The target is a PepSY domain-containing protein from Pleomorphomonas, possibly a single domain of it: MACLLTLPIVAGHAAEARCLTPAEAQAVVGSGAVQRLGVIARVVGGEIVDAQLCEGGGILVYRLAVMREGGRVDNLIVDATSGQQLR

The starting design is a 90-residue minibinder: NEEEETPESRREFRRLARILKRQLRELLKIASSGSREFIRRQRRVLRFLRRRRSMAIQQKIRILRLMPRGIMSMFNLPKSPAEAAAEAAQ

The site centers on the target's strand residues E47 to Q52, where acidic E47 and D50 flank nonpolar I48 and V49. Target L37, M67 and V73 add hydrophobic surface, which the binder approaches with helices 2 and 3. Every structure and binding outcome here is computed, not measured. Each mutant is compared with the parent, the best design so far.

E37I/L66I is predicted to be beneficial. In helix 2, binder E37 gives up a salt bridge with target R42, and isoleucine only grazes G38 and R42. In helix 3, I66 rests against target D50 as leucine did. Binder R41 loses its packing with target E47, but binder M74 gains contact with target A25 and A51 and a backbone hydrogen bond to Q26, which may explain the gain. Both swaps enter the parent.

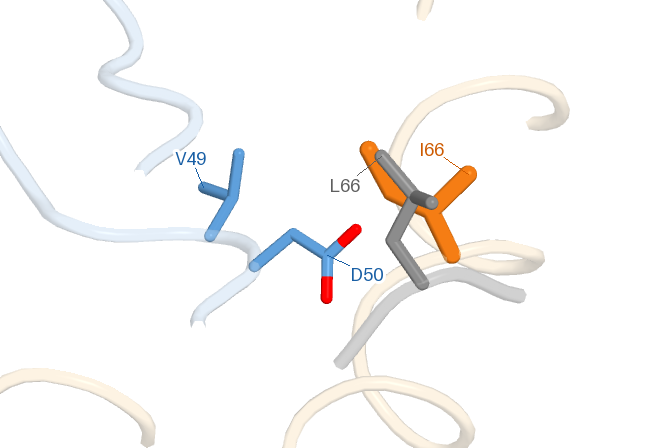
L66I beside target V49 and D50, with the old side chain gray, the new one orange and target residues blue. Here and below, any dashes link polar atoms that lie close in one sampled model; only those that persist from model to model count as bonds in the text.

R44Q/N76D has a strongly negative predicted effect. Neutral glutamine cannot keep binder R44's salt bridge with target E47, and loop residue 76 shifts from brushing target P22, A23 and Q26 to brushing V29 and R36. Binder F75 reaches target L37, but M74 loses A25 and Q26, so disturbance around the end of helix 3 may be the larger cost.

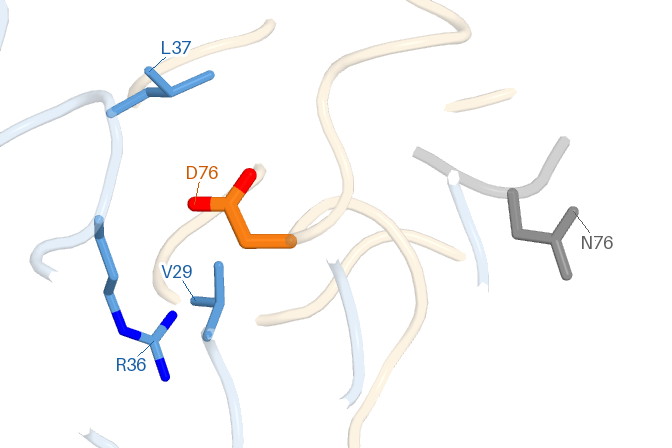
N76D near target V29, R36 and L37, with the old binder laid onto the new pose.

S32H/R69N is predicted to diminish binding sharply, leaving no reliable pose. Binder loop residue S32 lies only lightly against target R36, whereas R69 in helix 3 pairs with D50. Asparagine is shorter and uncharged, so losing that salt bridge is a plausible cause, though the bulkier histidine could contribute.

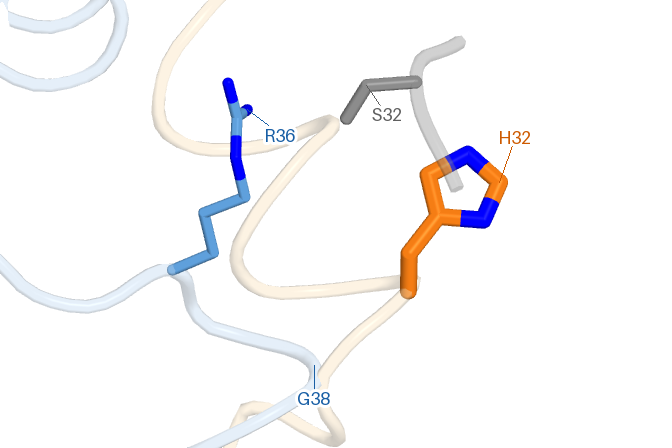
S32H near target R36 and G38, laid onto the parent's pose.

For E26R/I37E, the prediction is strongly deleterious. Binder position 26, in helix 1, has no lasting target contact with either residue. The restored E37 skims target G38 without recovering its salt bridge, and binder I66 gains contact with V49. These small differences do not explain the drop.

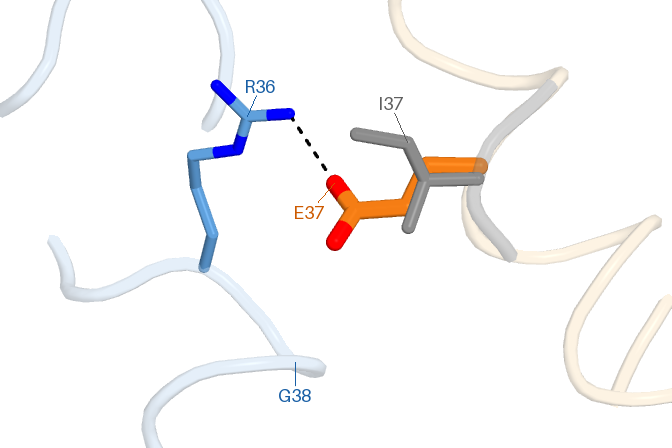
I37E near target R36 and G38, with the old binder laid onto the new pose.

I66L/P68L is predicted to boost binding. The restored L66 still lies against target D50, and position 68 stays off the target. However, binder M67 gains a backbone-to-backbone hydrogen bond with target V49. Proline constrains the backbone and lacks an amide hydrogen, so removing it may let helix 3 settle against the strand. The gain comes despite lost contacts from binder R41, R44 and M74 to target A41, E47 and L53, respectively. This becomes the parent, carrying E37I/P68L.

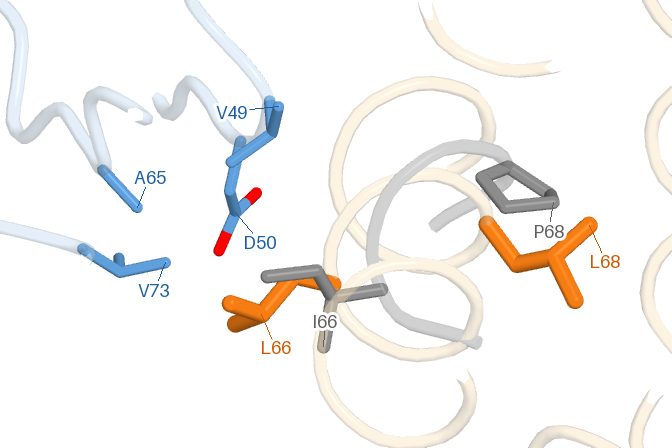
I66L/P68L with target V49, D50, A65 and V73.

The predicted effect of Q59N/M67L is strongly negative, and the complex can no longer be modelled with confidence. Both residues sit in helix 3, where Q59 hydrogen-bonds to the backbone of target G71 and binder M67 nestles against target V49. Asparagine may fall short, and branched leucine may fit less well than flexible methionine.

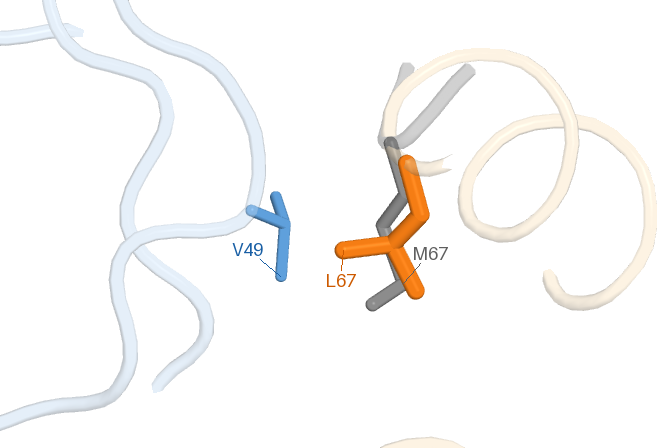
Binder M67L beside target V49.

G34S/L66R is predicted to be highly deleterious. Binder position 34, in helix 2, loses its faint contact with target R36. R66 leaves target D50 and, in a different pose, hydrogen-bonds to the backbones of G32, A33 and T81 while leaning on V34. An arginine near an aspartate looks attractive, but the expected charge pair does not form.

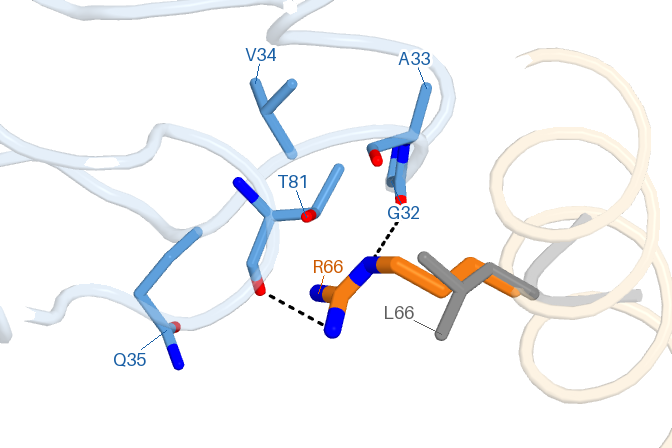
L66R with target G32 to Q35 and T81, the old binder laid onto the new pose.

With R41K/M74Q, predicted binding diminishes greatly. Lysine keeps the charge of binder R41 but replaces its salt bridge to target E47 with a glancing contact. In the parent, binder M74 fits among target A25, L37, A51, Q52 and Y62, while glutamine merely brushes L37 and A51. A polar amide probably suits this largely hydrophobic pocket poorly, although either loss could matter.

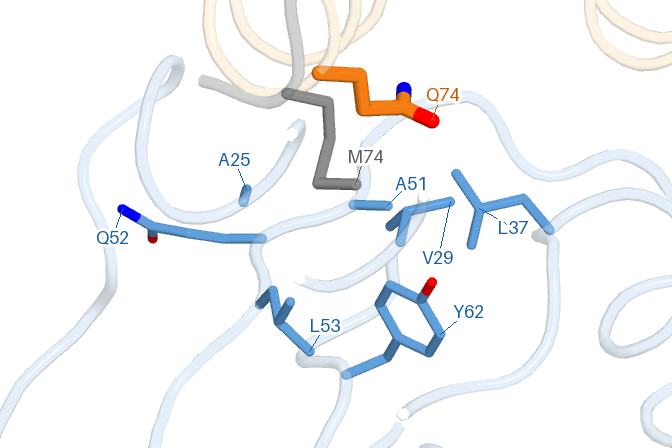
M74Q among target A25, V29, L37, A51, Q52, L53 and Y62.

I63G/L66Y is predicted to be very deleterious, with no dependable placement of the binder. In helix 3, I63 covers target V49, M67 and V73. Glycine removes that hydrophobic side chain and tends to weaken helices, while tyrosine may crowd the space leucine occupies beside target D50.

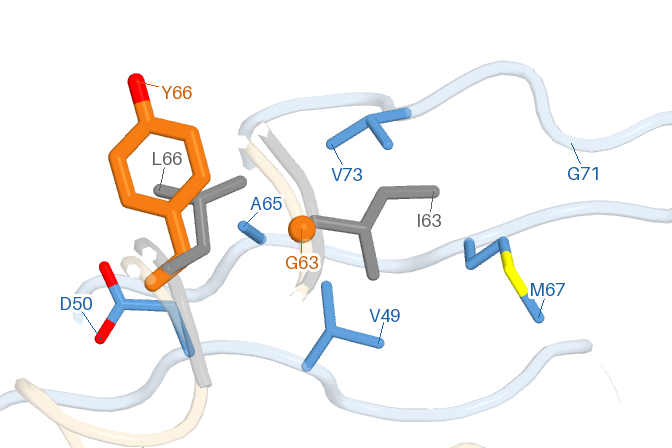
I63G/L66Y near target V49, D50, M67 and V73, laid onto the parent's pose.

Q42M/F75Y is predicted to be neutral. In helix 2, binder Q42 loses its hydrogen bond to the backbone of target I48, and methionine only grazes I48 and V49. Loop residue Y75 lies against target Q26 as phenylalanine did. Binder R41 regains target A41 and R44 regains E47, perhaps offsetting the lost bond. The parent is kept.

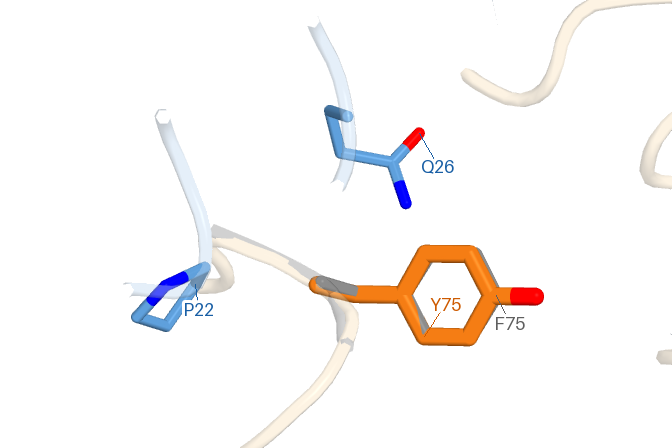
F75Y beside target P22 and Q26.

R41N/G70H has a large negative predicted effect, and the binder's position becomes uncertain. Asparagine cannot reproduce binder R41's salt bridge with target E47. In helix 3, binder G70 comes close enough to target D50 for a backbone hydrogen bond, so there may be no room for a histidine ring.

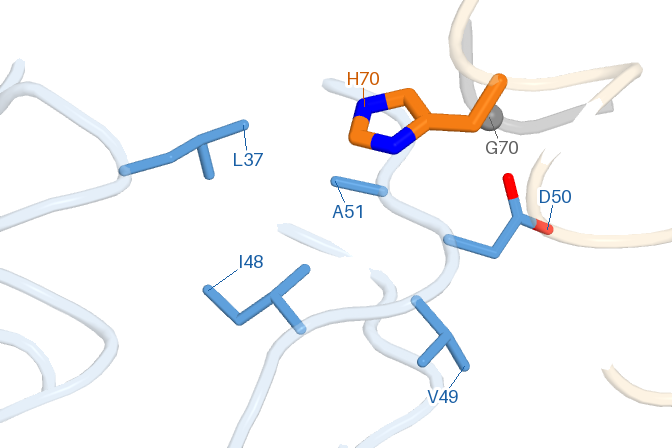
G70H near target L37 and I48 to A51.

R41I/Q42I is predicted to diminish binding substantially. Isoleucine can form neither the salt bridge from binder 41 to target E47 nor the hydrogen bond from binder 42 to the I48 backbone. Binder R44 pairs with E47 instead, apparently without making up the difference, and M74 loses target Y62. This edge of the site seems to favor polar partners.

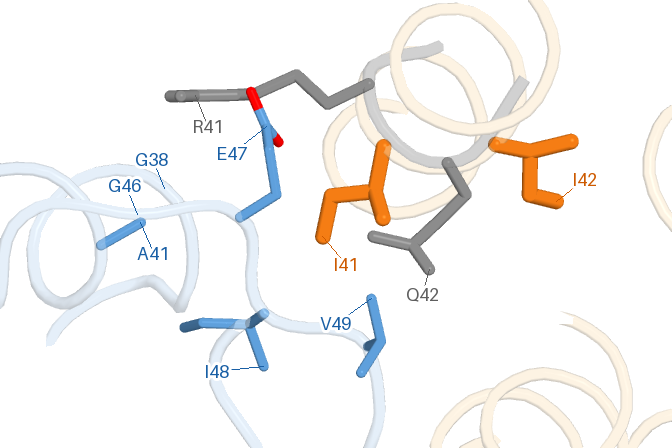
R41I/Q42I facing target G38, A41 and G46 to V49.

For F38I/L66F, the predicted effect is severely negative, and no convincing pose emerges. In helix 2, the ring of binder F38 spans target L37 and I48, which the smaller isoleucine may not cover. Meanwhile, F66 brings a ring to the possibly tight space beside target D50. Keeping both positions hydrophobic is evidently not enough.

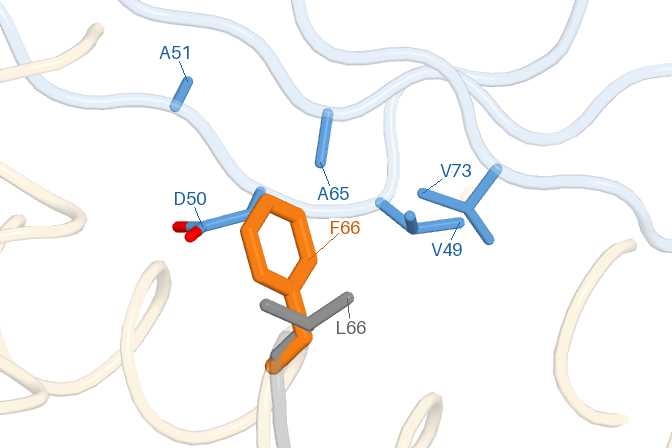
L66F near target V49, D50, A51, A65 and V73, laid onto the parent's pose.

Q42K/L66Y is predicted to be strongly deleterious, leaving the docking unresolved. Lysine replaces the amide that bonds to target I48's backbone, and tyrosine replaces the leucine against target D50. Every mutant with an aromatic at binder 66 has lost its pose, which suggests crowding, though each carries a second swap.

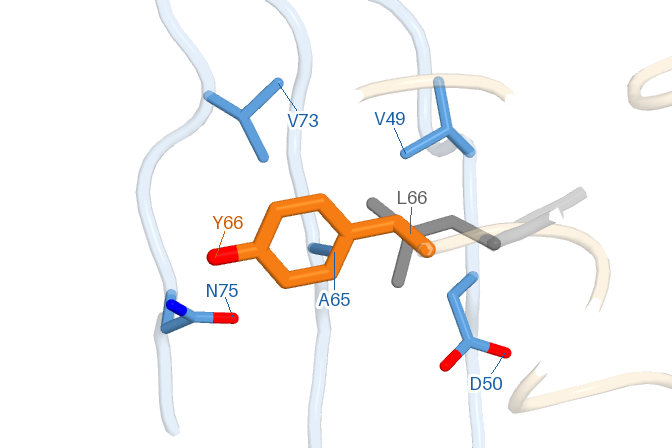
L66Y near target V49, D50, A65, V73 and N75.

F38M/Q59M is predicted to diminish binding markedly. Binder M38 touches target L37 and G38 but misses I48, and M59 meets target G71 without glutamine's hydrogen bond. Binder M67 loses its backbone bond to target V49, and M74 trades A25 and Q26 for D50. Although binder R44 regains E47, the interface appears to loosen well beyond the swaps.

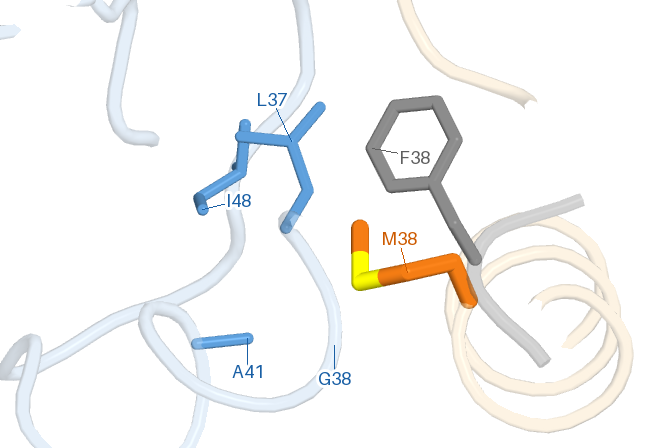
F38M with target L37, G38, A41 and I48.

The predicted effect of Q42G/N76M is heavily negative. Binder M76 makes fuller contact with target P22 and A23 than asparagine did, but G42 loses the bond to I48. Binder I37 gains target G38 and R44 regains E47, while F38 loses I48 and M74 loses Q52 and Y62. Since the mutant with M42 tolerates losing the same bond, a more flexible helix 2 or a displaced M74 is a likelier explanation.

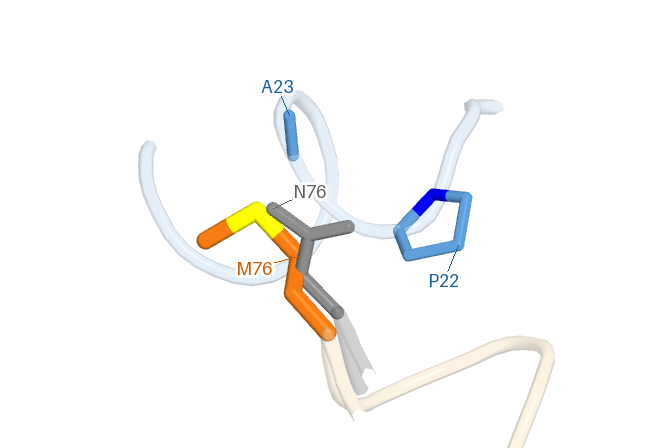
N76M beside target P22 and A23.

The best design overall carries E37I/P68L and is predicted to bind far better than the start, with a confidently modelled interface: NEEEETPESRREFRRLARILKRQLRELLKIASSGSRIFIRRQRRVLRFLRRRRSMAIQQKIRILRLMLRGIMSMFNLPKSPAEAAAEAAQ

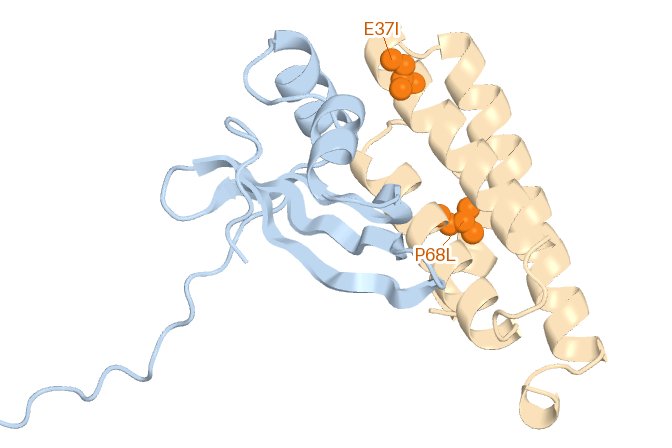
The final complex, with the target pale blue, the binder pale orange and the side chains that differ from the start as orange spheres.

The predictions favor a binder that covers the target's hydrophobic patches with well-fitted side chains: F38 over L37 and I48, V45 and F48 against target M67, I63 and binder M67 around V49, and M74 in the pocket lined by A25, L37, A51 and Y62. They favor arginines at binder 41 and 69 for target E47 and D50, and glutamines at 42 and 59 for the backbones of I48 and G71, though 42 may tolerate methionine. An aromatic at binder 75 suits target Q26.

Helix 3 appears to need a close approach to the target strand, with leucine or isoleucine at 66, leucine rather than proline at 68, and glycine at 70. Isoleucine is preferred to glutamate at binder 37. The predictions argue against rings or arginine at 66, glycine at 42 or 63, a polar residue at 74, and shortening the side chains that reach polar partners. Because every mutant pairs two swaps, each preference for a single position remains an inference.